# Fitting a helical minibinder to a nucleotidyltransferase domain

How can a small protein cover exposed hydrophobic side chains when charged groups lie right beside them? That is the problem at this site on a polymerase beta nucleotidyltransferase domain-containing protein from Pseudomonadota, where leucine, alanine and valine share the surface with a histidine and several carboxylates. The binder has 83 residues and faces the site with its first two helices.

Target sequence: MRALTITNEELAIVKQILQTHIPNLEVWAFGSRVKGNAKPYSDLDLAVITKEPLSLQTHADLVDAFSESDLPWKVDIVDWALLTENFKHVVQSQYMVVQSRK

Starting binder: SKEHLAVVKRAVREVGNEYTYFKKVEAKSEEQKRELKKLKKKYKKELLAVGEEYLANPTEETLAKLENLLVKIKREFKEVVNQ

This is the structural model for those sequences.
């Protein structure tokens, strides 16, 4: 797998938000920042590895936390349990673990 | 249903993205950023309430209420930065 194309400081922000809101869930990065073709302003794509969808409140709190952060790009959060099988295959083909399941 | 939940989650994400755009790109002062944040907090509550209404009874009317709220929120963010 390729290295995630964000700074160590940016990764620390991402990890802190995830630990605050969904500390027990595994989270994968995918998309351009994993594939190596990201632009400076490309989104960071995160998949939360769920068996049942996140509650609406938890999802909204995550969106809010990332939107308030100092990260210079948008964070797009997808819920694994809501993805189509084809989309899951795309994510599984190339990802990096950002937070491991406890 | 999962399809209806995805609709509401997309709306939540869209408001977050709009807030981030106006805060980082269009806001000209710390006062405007504070006002945007206040609106975002207000609209998060309203968006979740309207979204839950849609989930409980997903009709064309409840979907339209959600969509109209999105239009209103985007317009109000724009109005803050044009002060």
């Amino acid at each position: 797998m390729r290295a995630l194309t964000i700074t160590n400081e940016e990764l620390a922000i991402v990890k802190q938000i995830l630990q605050t809101h969904i500390p027990n869930l595994e989270v994968w990065a995918f998309g351009s920042r994993v594939k190596g073709n990201a632009k400076p302003y490309s989104d960071l794509d995160l998949a939360v590895i769920t068996k049942e969808p996140l509650s609406l409140q938890t999802h909204a709190d995550l969106v809010d936390a990332f939107s308030e952060s100092d990260l210079p790009w948008k964070v797009d959060i997808v819920d694994w349990a809501l993805l189509t099988e084809n989309f899951k295959h795309v994510v599984q083909s190339q990802y990096m673990v950002v937070q491991s399941r406890k | 249903s999962k399809e209806h939940l995805a609709v509401v989650k997309r709306a939540v994400r869209e408001v977050g993205n709009e807030y981030t755009y106006f805060k980082k790109v269009e806001a000209k002062s710390e006062e405007q950023k504070r006002e945007l944040k206040k609106l975002k907090k207000k609209y998060k509550k309203e968006l979740l309430a309207v979204g839950e209404e849609y989930l409980a009874n997903p009709t064309e009317e409840t979907l339209a209420k959600l969509e109209n709220l999105l239009v209103k929120i985007k317009r109000e963010f724009k109005e803050v930065v044009n002060q």

All structures here are computed, and each mutation's effect on binding is judged by a model's assessment of the interface, not by experiment. Each round starts from the parent sequence, the best design up to that point.

## Round 1

Q: Binder Leu5, in the first helix, rests against target Pro53. What follows from mutating Leu5 to Glu?

A: A large predicted loss, so Leu5 stays. The model cannot place the variant reliably on the target. A carboxylate is probably a poor partner for the nonpolar proline ring, which offers nothing to replace the water it would shed.

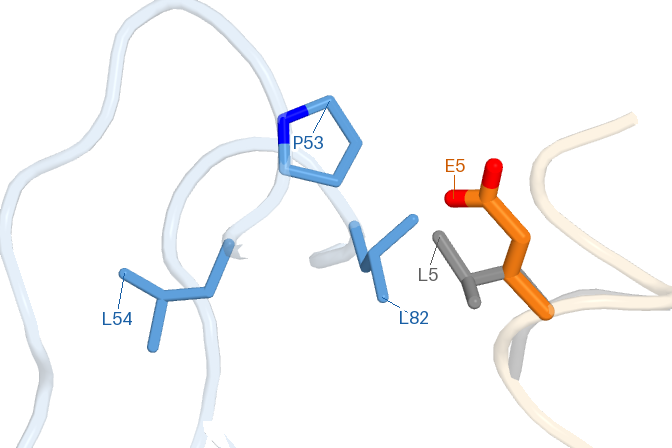
Leu5 to Glu, overlaid on the parent's pose near target Pro53, Leu54 and Leu82, with the old side chain gray, the new one orange and target residues blue. Here and below, any dashes link polar atoms that lie close in one sampled model; the text follows the consensus of the predictions, so the two can differ.

## Round 2

Q: Binder Gly16 grazes target Val63 and Ser67, Lys23 hydrogen-bonds to the Ser67 backbone, Lys37 lies against Glu68, and Leu48 covers Leu56 and Ala60. How do Gly16 to Ser, Lys23 to Arg, Lys37 to Arg and Leu48 to Asp fare together?

A: The modelled interface deteriorates sharply, and the parent is retained. No dependable pose emerges. Placing aspartate against a hydrophobic patch is a plausible cause, but this round cannot separate the four mutations.

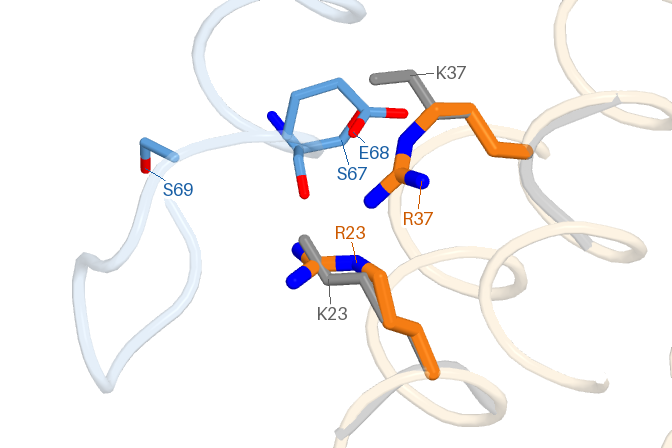
Lys23 to Arg and Lys37 to Arg, overlaid on the parent's pose beside target Ser67, Glu68 and Ser69.

## Round 3

Q: Binder Lys24 hydrogen-bonds to the backbone of target Leu71. What does Lys24 to Arg do?

A: Predicted affinity increases, and Arg24 enters the parent sequence. The arginine lies against target Pro72 and hydrogen-bonds to its backbone, while binder Lys2 gains contact with target Pro53. The broad, flat guanidinium group may suit this loop because it can both donate to carbonyls and cover a ring.

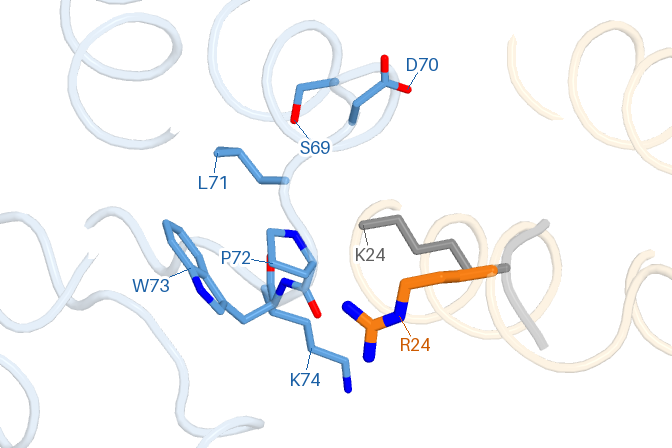
Lys24 to Arg beside the target stretch from Ser69 to Lys74, including Pro72.

## Round 4

Q: Binder Arg13 touches target His59 and forms a salt bridge with Asp76. What is the effect of Arg13 to Asp?

A: The charge reversal is predicted to improve binding and is carried forward. Asp13 hydrogen-bonds to target His59, although the salt bridge disappears and binder Lys9 loses contact with target Leu82. A short acceptor may fit beside the histidine better than a long, flexible cation.

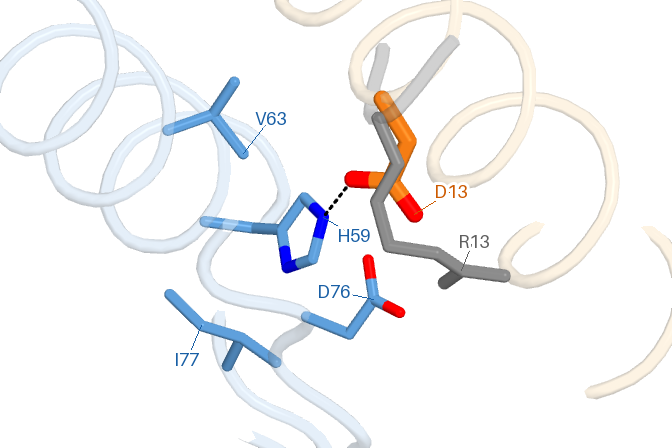
Arg13 to Asp with target His59, Val63, Asp76 and Ile77.

## Round 5

Q: In the current parent, binder Arg24 contacts target Pro72 and hydrogen-bonds to the backbones of Leu71 and Pro72. How does Arg24 to Phe compare?

A: It is inferior by the score, so Arg24 remains. Phenylalanine only brushes target Leu71. Its side chain lacks the hydrogen-bond donors of lysine and arginine, which likely leaves it little hold on the loop.

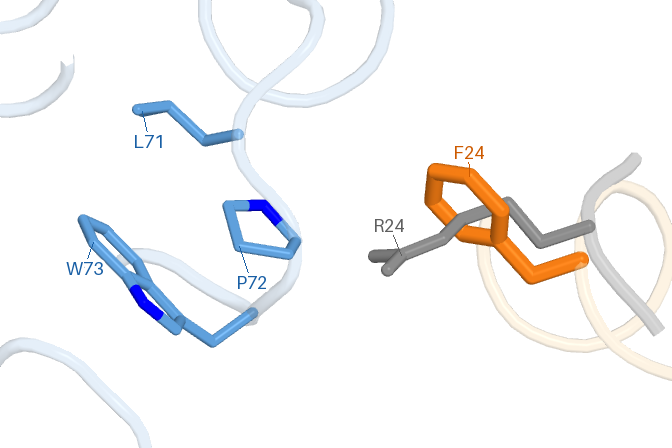
Arg24 to Phe near target Leu71, Pro72 and Trp73.

## Round 6

Q: Binder Tyr19 lies over target Ser67 and Glu68, hydrogen-bonding to the latter. What happens with Tyr19 to Arg?

A: Predicted affinity decreases greatly, and Tyr19 is kept. Arginine touches the same residues, forming a salt bridge with Glu68 and a hydrogen bond to the Ser67 backbone, while binder Lys23 gains a hydrogen bond to the target's Ser69 backbone. These apparently favorable contacts do not explain the loss.

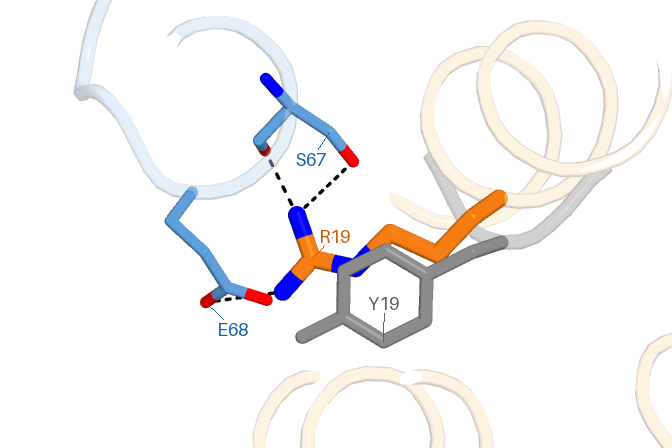
Tyr19 to Arg beside target Ser67 and Glu68.

## Round 7

Q: Binder Asn17 sits against target Lys74. What comes of Asn17 to Tyr?

A: Predicted binding is essentially unchanged, and the parent stands. Tyrosine also rests on Lys74. Binder Thr20 and Arg24 gain hydrogen bonds to the target backbone at Ser67 and Ser69, respectively, but binder Asp13 now lies near the like charge of target Asp76. These shifts may offset one another.

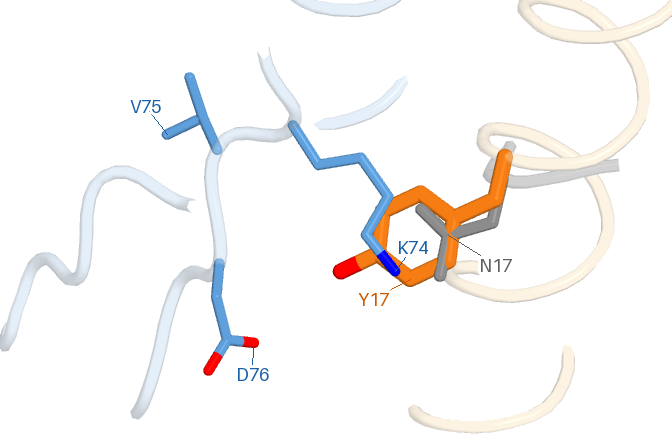
Asn17 to Tyr with target Lys74, Val75 and Asp76.

## Round 8

Q: Binder Lys37, in the second helix, touches target Glu68. How does Lys37 to Arg fare alone?

A: The variant is about level with the parent by the score and is not adopted. Arginine keeps the contact and adds a salt bridge to Glu68. Competition from water may leave this ion pair with little net value.

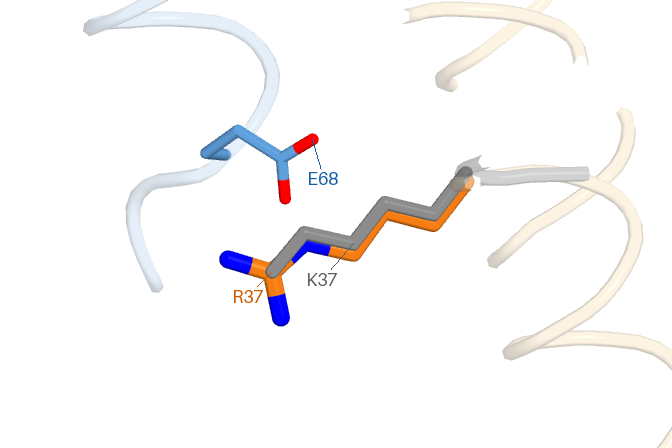
Lys37 to Arg next to target Glu68.

## Round 9

Q: Binder Lys9 hydrogen-bonds to the target's Leu54 backbone, leans on His59 and forms a salt bridge with Asp79. What does Lys9 to His bring?

A: Neither a predicted gain nor a loss, so Lys9 stays. Histidine preserves the backbone hydrogen bond and nestles among target Leu54, His59, Asp79 and Leu82, while binder Leu48 picks up target Gln57. Either the extra packing compensates for the salt bridge, or that bridge contributes little.

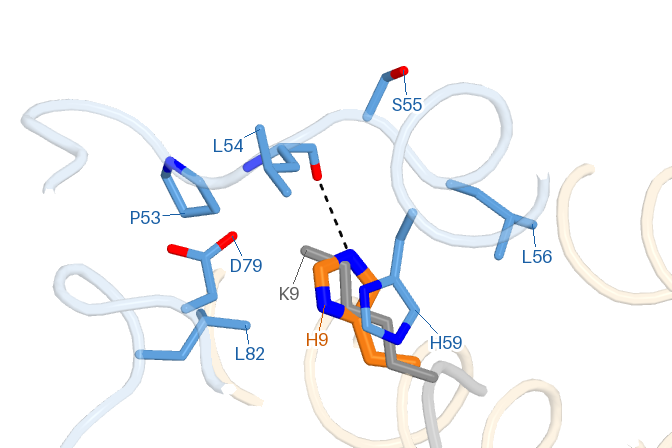
Lys9 to His among target Leu54, His59, Asp79 and Leu82.

## Round 10

Q: Binder Lys2 touches target Leu82, and Lys9 engages Leu54, His59 and Asp79. Binder Leu48 and Glu52 both meet target Leu56, with Leu48 also covering Ala60. What results from Lys2 to Val, Lys9 to Leu, Leu48 to Phe and Glu52 to Leu?

A: The combination is predicted to impair binding severely and is dropped. Val2 and Leu52 keep their predecessors' partners, Leu9 retains only His59, and Phe48 trades Ala60 for Gln57. Binder Val12 also loses target His59, and Arg24 no longer rests on Pro72. Lost polar contacts at position 9 or extra bulk at 48 could contribute, but neither is isolated.

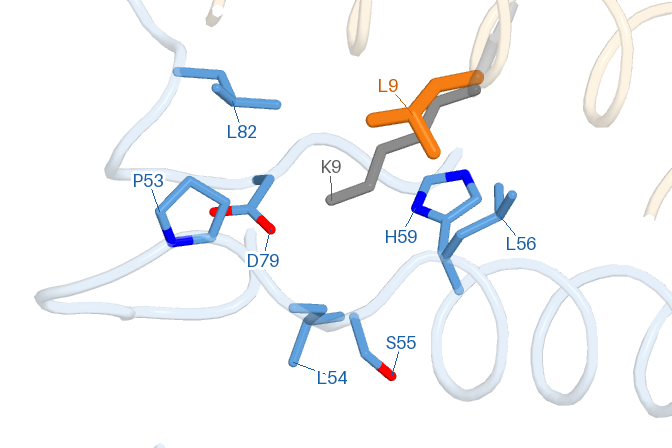
Lys9 to Leu among target Leu54, His59, Asp79 and Leu82.

## Round 11

Q: From the second helix, binder Leu48 covers target Leu56 and Ala60. What does Leu48 to Asp do by itself?

A: The modelled interface deteriorates drastically, and Leu48 is retained. As in round 2, no reliable pose is found, so this mutation could account for that earlier loss. Aspartate probably removes hydrophobic packing while introducing a charge that is costly to bury.

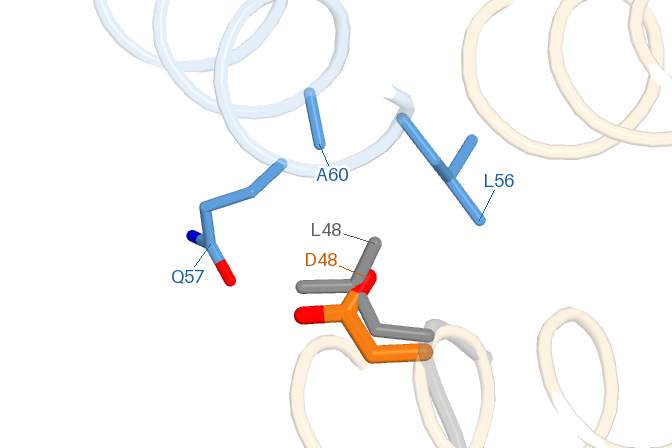
Leu48 to Asp, overlaid on the parent's pose by target Leu56, Gln57 and Ala60.

## Round 12

Q: Near the binder's amino terminus, Lys2 contacts target Leu82. How does Lys2 to His compare?

A: Predicted affinity holds about steady, leaving the parent in place. Histidine touches target Pro53 as well as Leu82, and binder Asp13 comes close to the negative charge of target Asp76. Position 2 may be too peripheral for the added contact to matter.

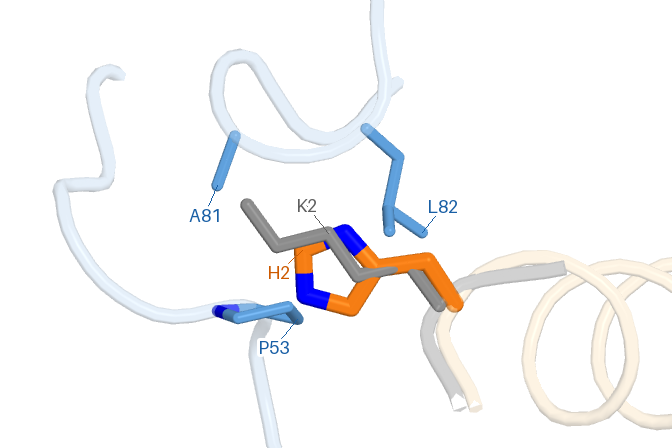
Lys2 to His near target Pro53, Ala81 and Leu82.

## Round 13

Q: Binder Leu5 meets target Pro53; Lys9 engages Leu54, His59 and Asp79; Asp13 hydrogen-bonds to His59; and Asn17 touches Lys74. What follows from Leu5 to Met, Lys9 to Tyr, Asp13 to Gly and Asn17 to Val?

A: A predicted loss, and none is kept. Met5 adds target Leu82. Tyr9 hydrogen-bonds to Asp79 and the Leu54 backbone while contacting Leu56, His59 and Leu82. Val17 still meets Lys74, but Gly13 merely skims Val63. Binder Arg24 gives up packing against Pro72 and gains a hydrogen bond to the Ser69 backbone, and Leu48 reaches Gln57.

Glycine removes the His59 hydrogen bond and tends to destabilize helices, making it a reasonable but unproven suspect.

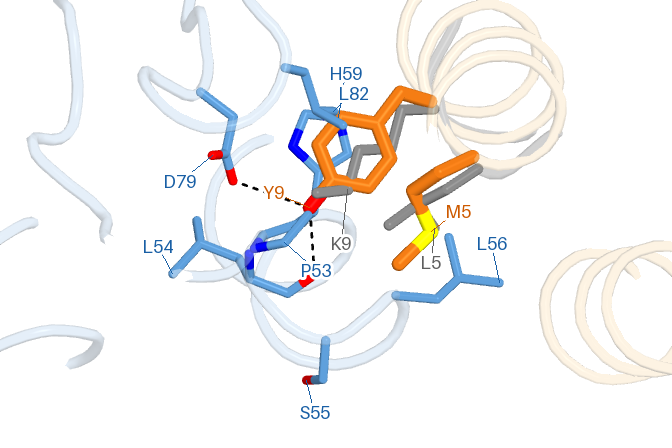
Lys9 to Tyr and Leu5 to Met with target Pro53, Leu54, Leu56, His59, Asp79 and Leu82.

## Round 14

Q: Binder Lys9 engages target Leu54, His59 and Asp79, and Lys37 touches Glu68. Binder Gly16 and Thr20 make only glancing contact with target Ser67, as Gly16 does with Val63. What is the effect of Lys9 to Gln, Gly16 to Tyr, Thr20 to Asp and Lys37 to Arg?

A: The modelled interface improves, and all four join the parent sequence. Tyr16 spreads across target Val63, Asp64 and Ser67, hydrogen-bonding to Asp64. Gln9 hydrogen-bonds to Asp79 and the Leu54 backbone, and through its own backbone to His59. Arg37 forms a salt bridge with Glu68, while Asp20 scarcely reaches Lys74.

Elsewhere, binder Asn17 and Lys40 gain hydrogen bonds to target Lys74 and Ser67, respectively, Lys44 settles against Asp61, and Tyr19 loses its contacts with Ser67 and Glu68. Filling the space above glycine is an attractive explanation, but the gain belongs to the whole set.

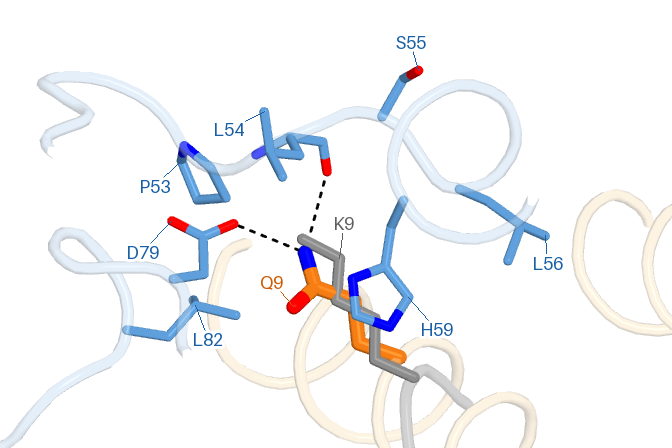
Lys9 to Gln among target Leu54, His59, Asp79 and Leu82.

## Round 15

Q: Binder Gln9 now makes hydrogen bonds with target Leu54, His59 and Asp79. What happens with Gln9 to Ser?

A: Predicted binding hardly moves, and Gln9 remains. Serine keeps only a packing contact with His59. Binder Leu5 gains target Leu56, while Lys44 loses its packing against Asp61. The hydrogen bonds at position 9 apparently matter less than the structure suggests.

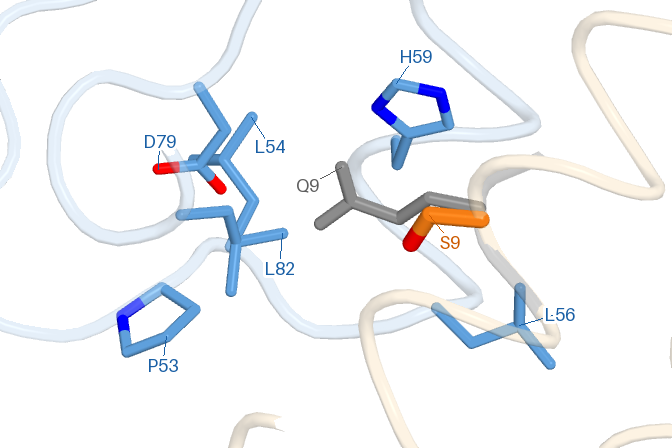
Gln9 to Ser with target Leu54, Leu56, His59 and Asp79.

## Round 16

Q: In this parent, binder Lys2 touches target Pro53 and Leu82. What does Lys2 to Asp do?

A: The two designs are comparable by the score, so Lys2 stays. Aspartate keeps both contacts despite sitting near the like charge of the target's Glu52, and binder Arg24 gains contact with target Trp73. This again suggests a tolerant edge position.

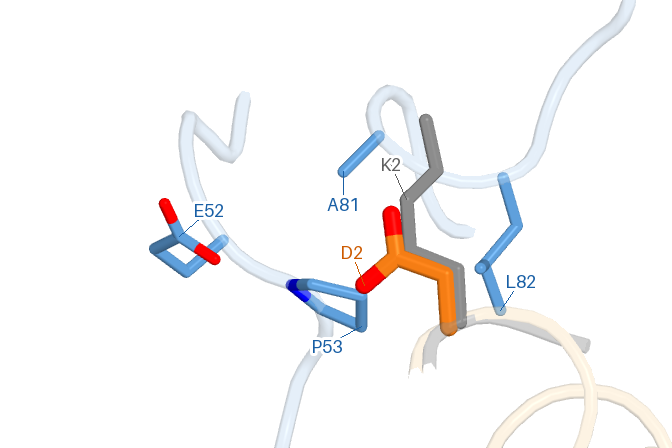
Lys2 to Asp near target Glu52, Pro53, Ala81 and Leu82.

## What the predictions favor

The best design is that of round 14, which shows a large predicted gain over the start. It carries Lys9 to Gln, Arg13 to Asp, Gly16 to Tyr, Thr20 to Asp, Lys24 to Arg and Lys37 to Arg.

Final binder: SKEHLAVVQRAVDEVYNEYDYFKRVEAKSEEQKRELRKLKKKYKKELLAVGEEYLANPTEETLAKLENLLVKIKREFKEVVNQ

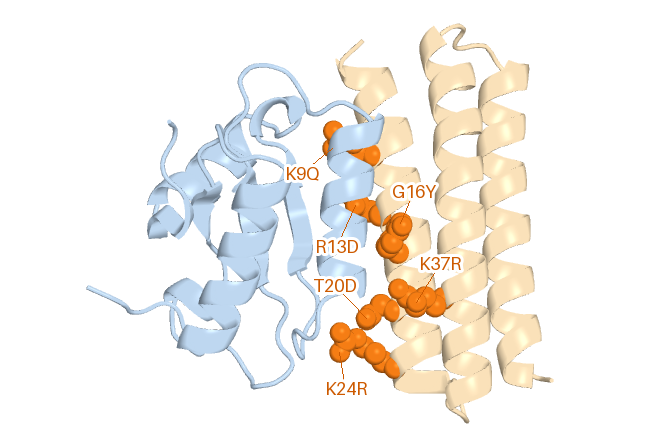
The final complex, with the target pale blue, the binder pale orange and side chains that differ from the start as orange spheres.

The predictions favor a hydrophobic center. Binder Leu5 covers target Pro53, Val12 meets His59, Ala60 and Val63, and Val8, Leu48 and Leu55 gather around Leu56. Beside this center, binder Arg37, Lys40 and Lys44 supply positive charge to the target's acidic row of Asp61, Asp64 and Glu68.

Along the first helix, the model prefers a short acceptor at position 13 for target His59. Tyrosine at 16 combines packing with a hydrogen bond, though it is tested only alongside other mutations. Arginine is favored at 24 and tyrosine over arginine at 19, even though neither is among the final design's main contacts. Positions 2, 9 and 17 tolerate the single substitutions tried.

The changes to avoid are phenylalanine at 24, arginine at 19 and, above all, a carboxylate at 5 or 48, where the predictions favor leucine against the target's nonpolar surface.